Fitting a nanobody to an acidic patch on NFATC2-interacting protein

A surface crowded with aspartate and glutamate poses an awkward chemical problem. Its carboxylates are comfortable in water, and a binder that covers them has to replace that water with well-placed partners while also fitting the nonpolar side chains in between. The target here, a sequence from the NFATC2-interacting protein of Percomorphaceae, presented such a surface to a 125-residue nanobody. Every structure and every change in binding described here was computed by a model, and none was measured.

The target sequence: MAAEDSSATKSSSSLTVRLQSKDRDSSQEFSLHRDAPLGSIFSQYMSKMSAPAKSKVRFHFDGCKVTDRQTPAQLDMEDGDIIEVWT

The starting nanobody: QVQLVESGGGSVQAGGSLRLSCAASGYTISNLPKGWFRQAPGKEREGVAALRVRSGRTYYADSVKGRFTVSLDNAKNTVYLQMNSLKPEDTALYYCAALNPAGISRLRASSVLYWGQGTQVTVSA

This is the structural model for those sequences.
């Protein structure tokens, strides 16, 4: 078993994604694994919102609507990328 | 309404340079990644280069790395392809494209949401 070096030059498995809302003049940063569904951070972002408000939220990346099942890896996202939130 | 209008194609001798332009219009595509694809006679359409408008990151086919540069003038909504050290094998119809960000690094034609009409580039020996 070779020495473990998960922090070294191997591909980074986690990234920071910023969810930014112009409607609410707000942004939040989240860390997640590149293979994790975006739904995990969408749920965190919406956790304090009412059910009617949640139903209006839409997420876009590079001008395309994104779904909770998509992952940063599938979207070729990189550290610090922004998902736009519309309400 | 979406428009992608290429210009700057033409004929050049091997070793020469050309700069292609693509004027993009329509708010629907303003934030979408932009790219260049090409099709030589008898070949499949292949990706050449792409740029993510929001981040500025770029991607290139191996065959053009070091010779071609994709860039954006955001104020004019215009994407450029600077083609240096041109070879006869670069002869093709070049298309501007607006792309889905998913899979952009692989430059696949299946990621293209909107195509331009194409501009011809011919490189003579």

Numbering runs sequentially along each chain, with no antibody scheme. Residues named from 61 to 86 belong to the target, and all others to the binder. The site consisted mostly of loops carrying D62, D76, E78, D79 and D81, with Q74 and L75 in a helix and I82, E84 and W86 in strands. A script chose the mutations, and each mutant was built on the running best, initially the starting nanobody.

The first mutant combined P to E at position 33, P to M at position 101 and I to F at position 104. In CDR1, P33 had rested against the target's D62. In CDR3, P101 had touched F61, D62 and C64, and I104 had hydrogen-bonded to D76 through its backbone. Predicted affinity sank far below the running best, and no reliable complex emerged. A glutamate beside D62 may have been repelled, but the mutations could not be judged separately.

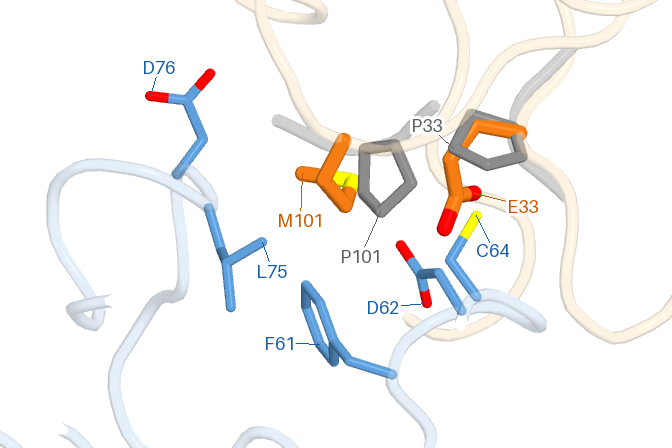
Binder positions 33 (P to E) and 101 (P to M), laid onto the earlier pose near F61, D62, C64, L75 and D76, with old side chains gray, new ones orange and target residues blue. The close-ups each come from a single predicted structure, whose polar contacts are dashed; the text counts only contacts that most of the models share.

Next came P to Y at position 101 alone, replacing the proline that met the target's F61, D62 and C64. With it in place, modelled binding was much weaker. The nanobody could not be placed with confidence, so no contacts were available to explain why tyrosine fared poorly in this sequence.

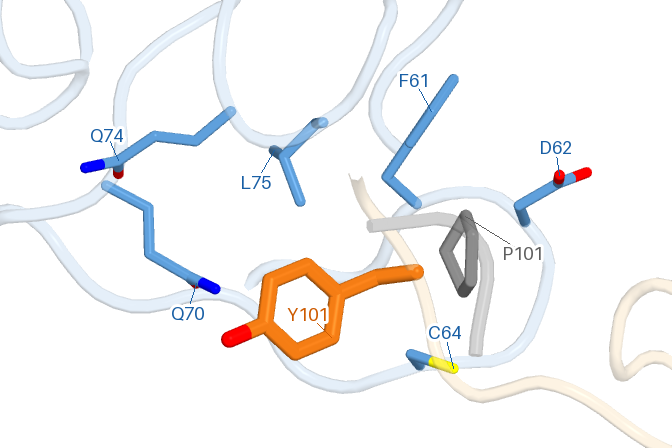
P to Y at position 101, with the target's F61, D62, C64, Q70, Q74 and L75.

Another mutant carried R to K at position 54, A to T at position 102 and G to Q at position 103. R54, in CDR2, had touched the target's D62 and formed a salt bridge with E84, while A102 met L75 and the G103 backbone bonded to D76. Its computed binding was judged equivalent, and the running best stayed. K54 kept the salt bridge, T102 only grazed the target, and Q103 made a backbone bond with Q74. Gains and losses elsewhere may have cancelled.

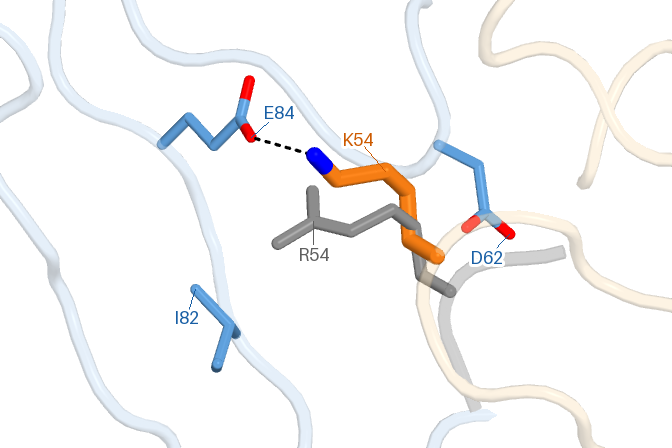
R to K at position 54, with the target's D62, I82 and E84.

The same arginine, the partner of the target's D62 and E84, was then changed alone, R to Y at position 54. Predicted affinity fell below the running best. Tyrosine touched both acids and hydrogen-bonded to E84, but it was uncharged, and the binder's R52 lost its salt bridge with D81. In this background, the lost charge pairing probably outweighed the new contacts.

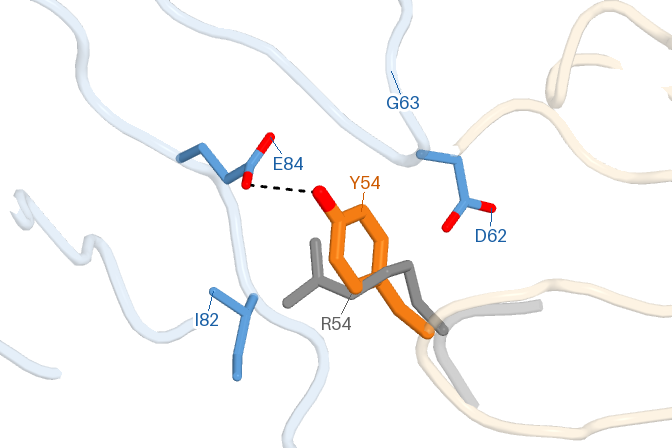
R to Y at position 54, with the target's D62, G63, I82 and E84.

In CDR1, L to K at position 32 replaced a leucine that lay against the target's G63. Modelled binding became stronger, and this mutant became the running best. Lysine still touched G63, reached C64 and hydrogen-bonded to the G63 backbone. It probably suited this spot because its long chain offered nonpolar contact while its amine supplied a donor that leucine lacked.

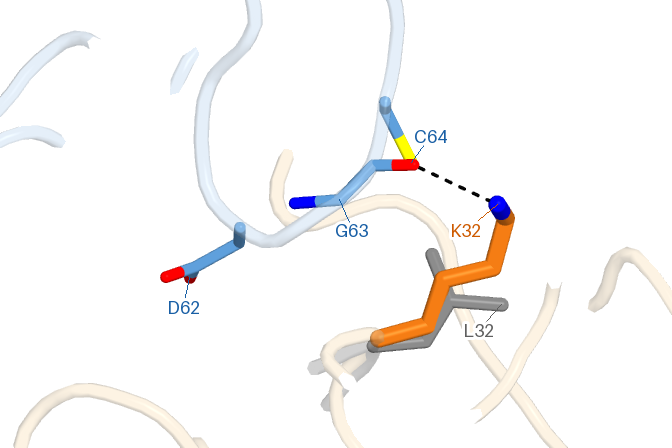
L to K at position 32, with the target's D62, G63 and C64.

The following mutant paired R to M at position 52 with P to Y at position 101. R52 had lain against the target's F61 and paired with D62 and D81 in the starting complex, and P101 sat by F61, D62 and C64. Its computed binding was judged far worse, with no dependable placement. Removing a charge from among the acids could have hurt, but Y101 had already given this result without it.

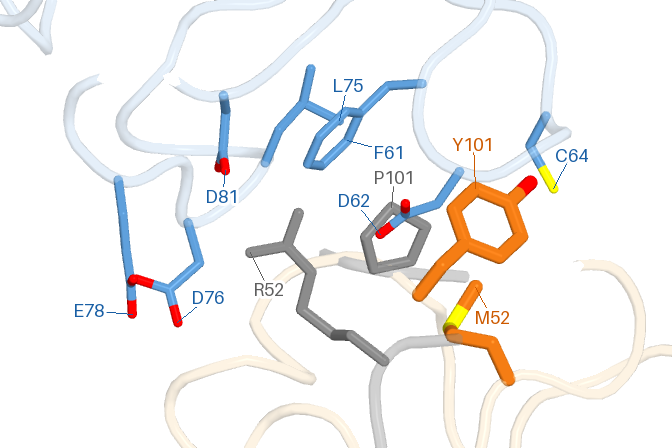
R to M at position 52 and P to Y at position 101, with the target's F61, D62, C64, L75, D76, E78 and D81.

Then came R to K at position 57 with A to L at position 102. R57 had formed a salt bridge with the target's E78, and A102 now only brushed Q74 and L75. Predicted affinity rose, and both mutations were carried forward. K57 paired with D76 as well as E78, L102 settled against Q70, Q74 and L75, and P101 also reached L75. Leucine plausibly filled space that alanine had left empty, though either mutation could have supplied the gain.

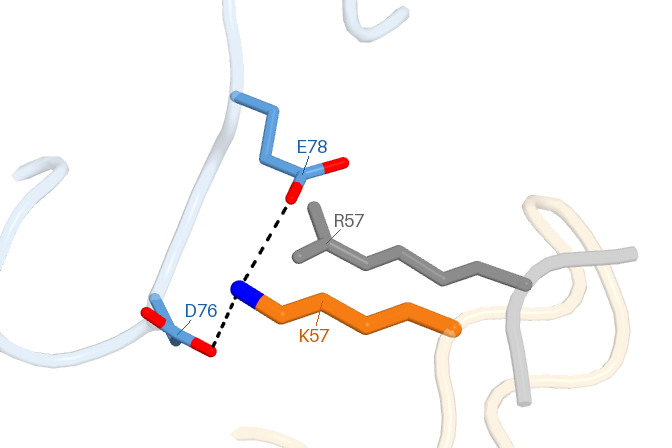
R to K at position 57, with the target's D76 and E78.

S to K at position 105 replaced a serine that by now made only glancing contact with the target's D76. With lysine there, modelled binding was weaker. K105 formed salt bridges with D76 and E78, but the nanobody shifted, K57 lost its bridge to D76 and K32 left C64. The new pairings seem to have come at the expense of existing ones.

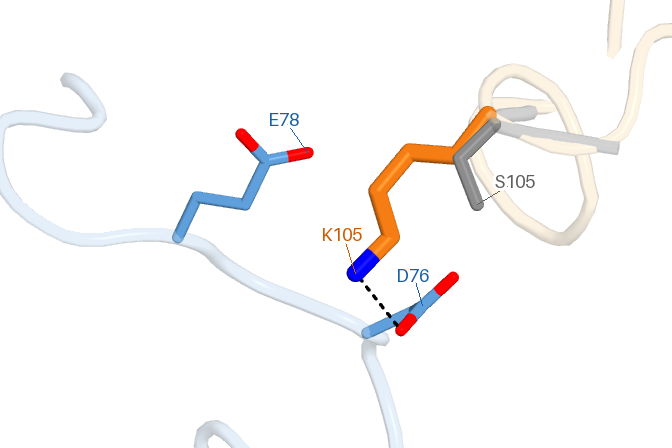
S to K at position 105, with the old binder laid onto the new pose beside the target's D76 and E78.

A further mutant joined P to Y at position 101 with S to K at position 105. The proline had touched the target's F61, D62, C64 and L75, and the serine had skimmed D76. Its computed binding was judged far worse. No trustworthy complex formed, which left the cause unexplained.

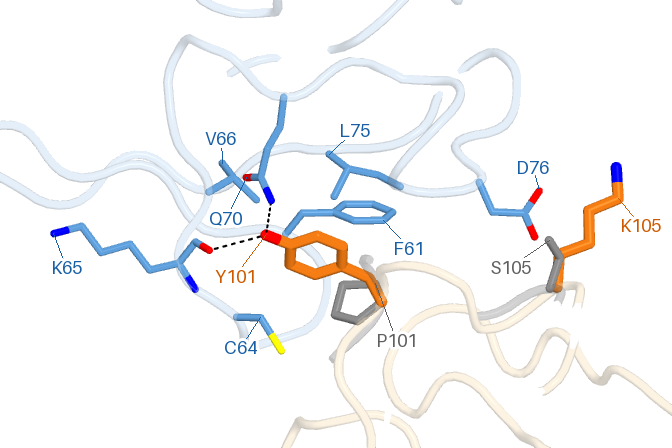
P to Y at position 101 and S to K at position 105, with the target's F61, C64, K65, V66, Q70, L75 and D76.

S to K at position 105 was also tried with K to R at position 57. K57 had bridged the target's D76 and E78, and S105 lay at the edge of D76. Predicted affinity dropped below the running best. R57 paired with E78 and D81 and bonded to the D79 backbone, while K105 paired with D76. The nanobody shifted again, and K32 lost C64 and Y59 lost D76, suggesting a similar trade to that made by K105 alone.

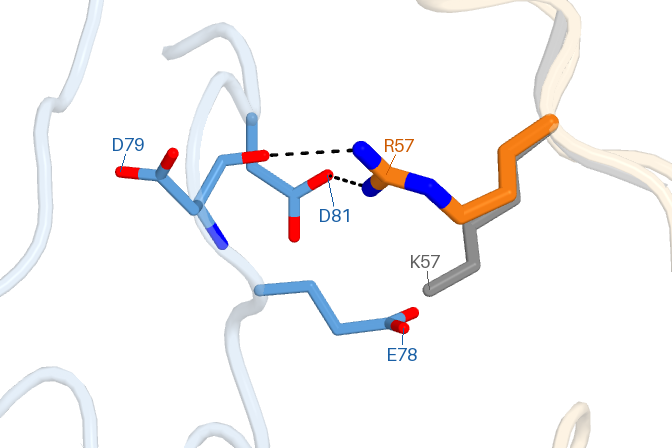
K to R at position 57, with the old binder laid onto the new pose beside the target's E78, D79 and D81.

The next pair was R to V at position 54 and L to V at position 113. R54 had held its salt bridge with the target's E84, and L113 had lightly touched C64. With both valines in place, modelled binding was weaker. V54 lay against I82 and E84, while V113 made no lasting contact. K32 lost its bond to the G63 backbone, which may have contributed, but neither mutation could be singled out.

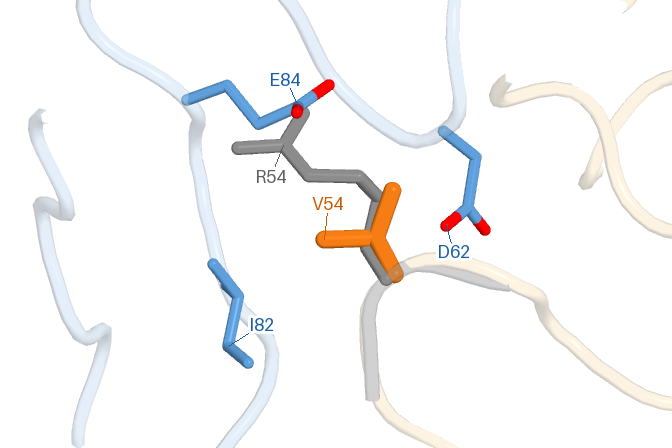
R to V at position 54, with the old binder laid onto the new pose beside the target's D62, I82 and E84.

Another mutant brought together R to V at position 54, K to R at position 57 and P to Y at position 101. R54 had paired with the target's E84, K57 with D76 and E78, and P101 had touched F61, D62, C64 and L75. Its computed binding was judged better, and all three mutations entered the running best.

V54 met I82 and E84, R57 engaged E78, D81 and the D79 backbone, and Y101 covered the same residues as the proline had. The binder's N31 also bonded to E84, and S55 reached I82. Each mutation had previously appeared only in mutants that lost ground, so the gain probably depended on their context. Perhaps the smaller valine and the arginine's broad bonding allowed a fit with room for the tyrosine ring.

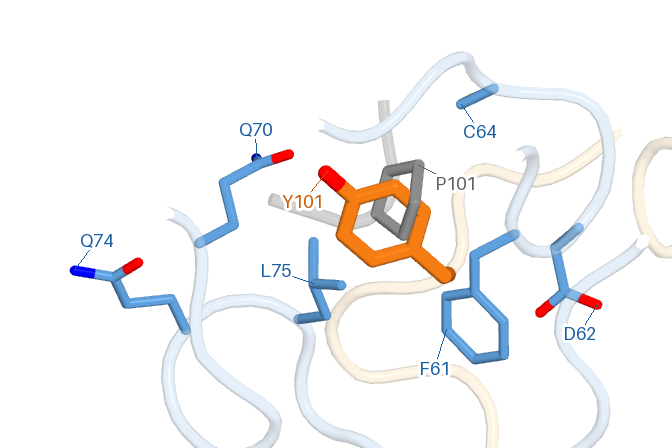
P to Y at position 101, with the target's F61, D62, C64, Q70, Q74 and L75.

On this background came S to T at position 55, Y to V at position 59 and R to Y at position 106. S55 had touched the target's I82, Y59 had hydrogen-bonded to E78, and R106 had paired with D76. Predicted affinity sank far below the running best, without a credible complex. Removing partners of both E78 and D76 was a plausible cause, though no single mutation was isolated.

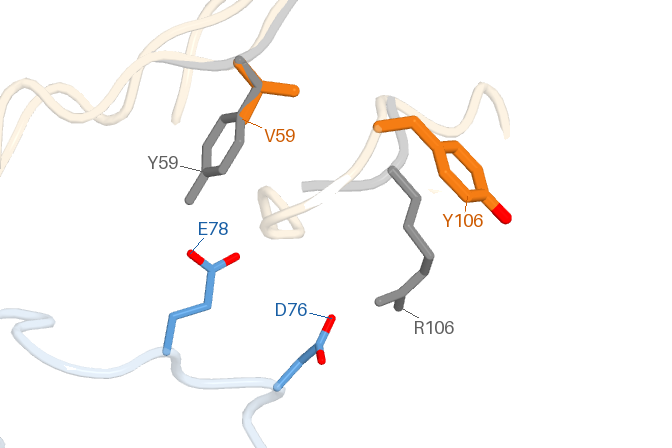
Y to V at position 59 and R to Y at position 106, laid onto the earlier pose beside the target's D76 and E78.

P to K at position 33 replaced the proline resting against the target's D62. Modelled binding was much weaker, and the nanobody's position was uncertain. Since mutants with either charge here had fared badly, proline's compact shape or its restraint on the backbone may have mattered more than charge.

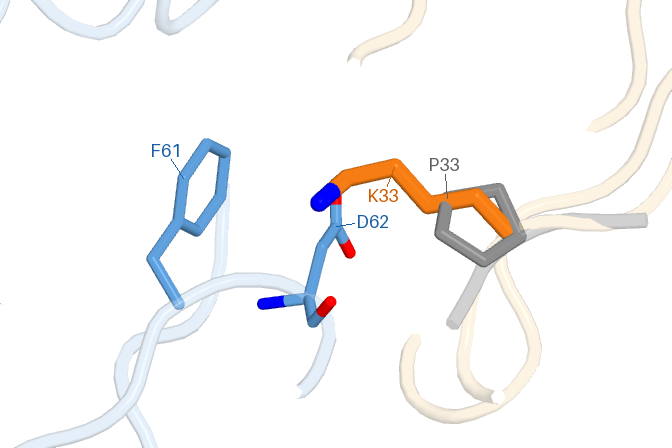
P to K at position 33, laid onto the earlier pose beside the target's F61 and D62.

R to Y at position 57 replaced the arginine that engaged the target's E78, D79 and D81. Its computed binding was judged far worse, again with no reliable placement. Both arginine and lysine had served here, so this cluster of acids probably called for a positive charge.

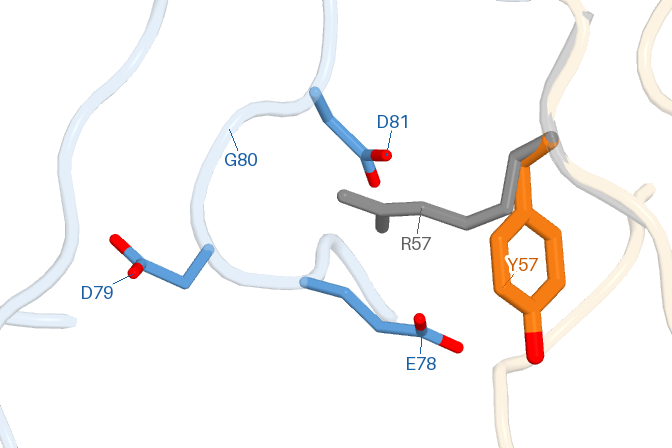
R to Y at position 57, laid onto the earlier pose beside the target's E78, D79, G80 and D81.

Nearby, Y to R at position 59 replaced a tyrosine that lay against the target's E78 and hydrogen-bonded to it. Predicted affinity fell far below the running best. R59 did form a salt bridge with E78, but the ring's contact was gone, as was the bond from the G103 backbone to D76. With R57 already serving E78, another charge may have been worth less than the ring.

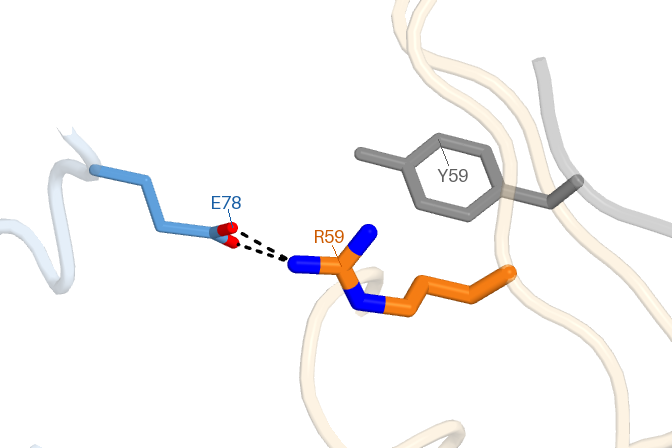
Y to R at position 59, with the target's E78.

Y to R at position 59 was then combined with N to Y at position 31. Y59 had been bonded to the target's E78, and N31 to E84. With both changed, modelled binding was much weaker. Y31 lay against E84 and W86 without the hydrogen bond, and R59 again paired with E78. R59 alone could account for the drop, so the effect of Y31 remained unclear.

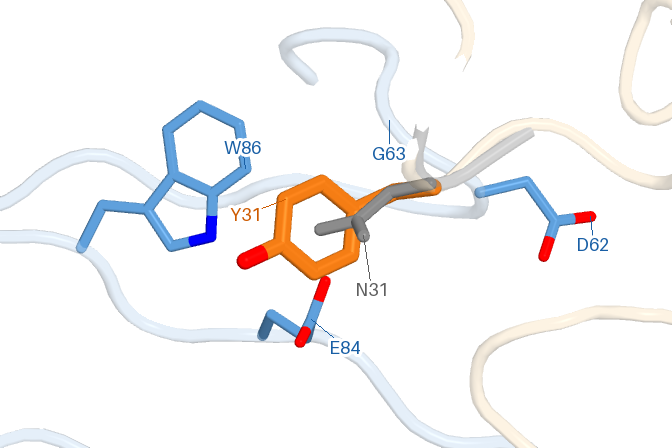
N to Y at position 31, with the target's D62, G63, E84 and W86.

S to R at position 105 replaced a serine that now only grazed the target's E78. Its computed binding was judged equivalent, and the mutation was not kept. R105 formed salt bridges with D76 and E78, while G103 lost its backbone bond to D76. As with lysine here, the added charge seemed to displace other contacts.

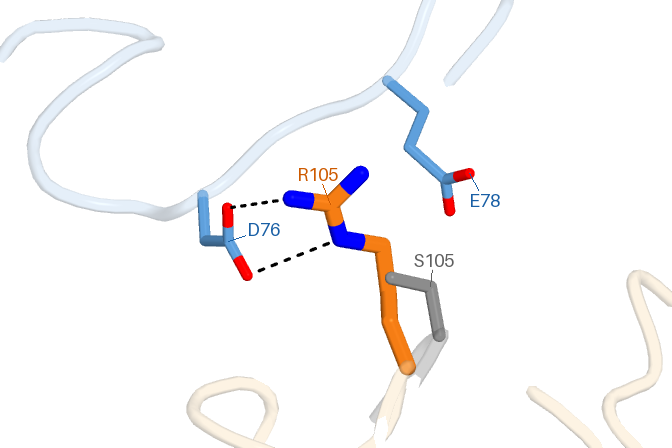
S to R at position 105, with the target's D76 and E78.

The best design overall was the mutant that brought in V54, R57 and Y101 together. It differed from the start by K32, V54, Y101 and L102, position 57 having returned to arginine. Its predicted binding was far better than the starting nanobody's, and its interface was modelled with confidence.

The final sequence: QVQLVESGGGSVQAGGSLRLSCAASGYTISNKPKGWFRQAPGKEREGVAALRVVSGRTYYADSVKGRFTVSLDNAKNTVYLQMNSLKPEDTALYYCAALNYLGISRLRASSVLYWGQGTQVTVSA

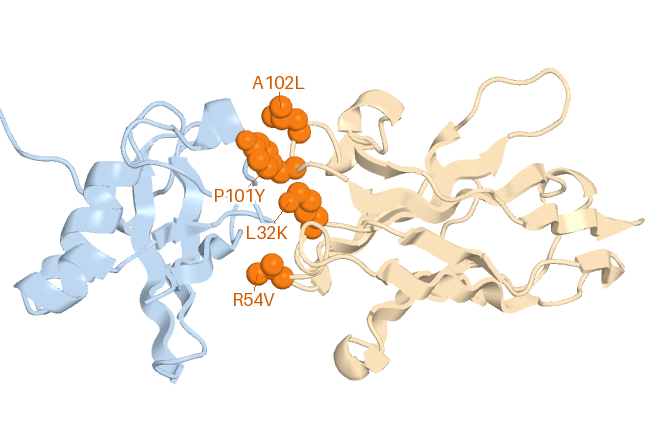
The whole final complex, with the target pale blue, the binder pale orange and the side chains that differ from the start as orange spheres.

For this target, the predictions favor positive charges at particular places: R57 among the target's E78, D79 and D81, and K32 donating a hydrogen bond to the G63 backbone. The final model also paired R52 with D62 and R106 with D76, though neither was tested alone. Among the uncharged residues, the predictions favor keeping proline at 33 against D62 and tyrosine at 59 against E78, with N31 bonding to E84 and the G103 backbone to D76. Nonpolar contact came from L102 against L75, V54 against I82 and Y101 over F61, C64 and L75, with the last two favored only as a set with R57.

The predictions argue against a charge at 33, a neutral ring at 57, arginine at 59, and tyrosine at 54 or 101 as a lone change. They also discourage adding positive charge simply because an acid is within reach, since the new salt bridges from positions 59 and 105 never improved computed binding.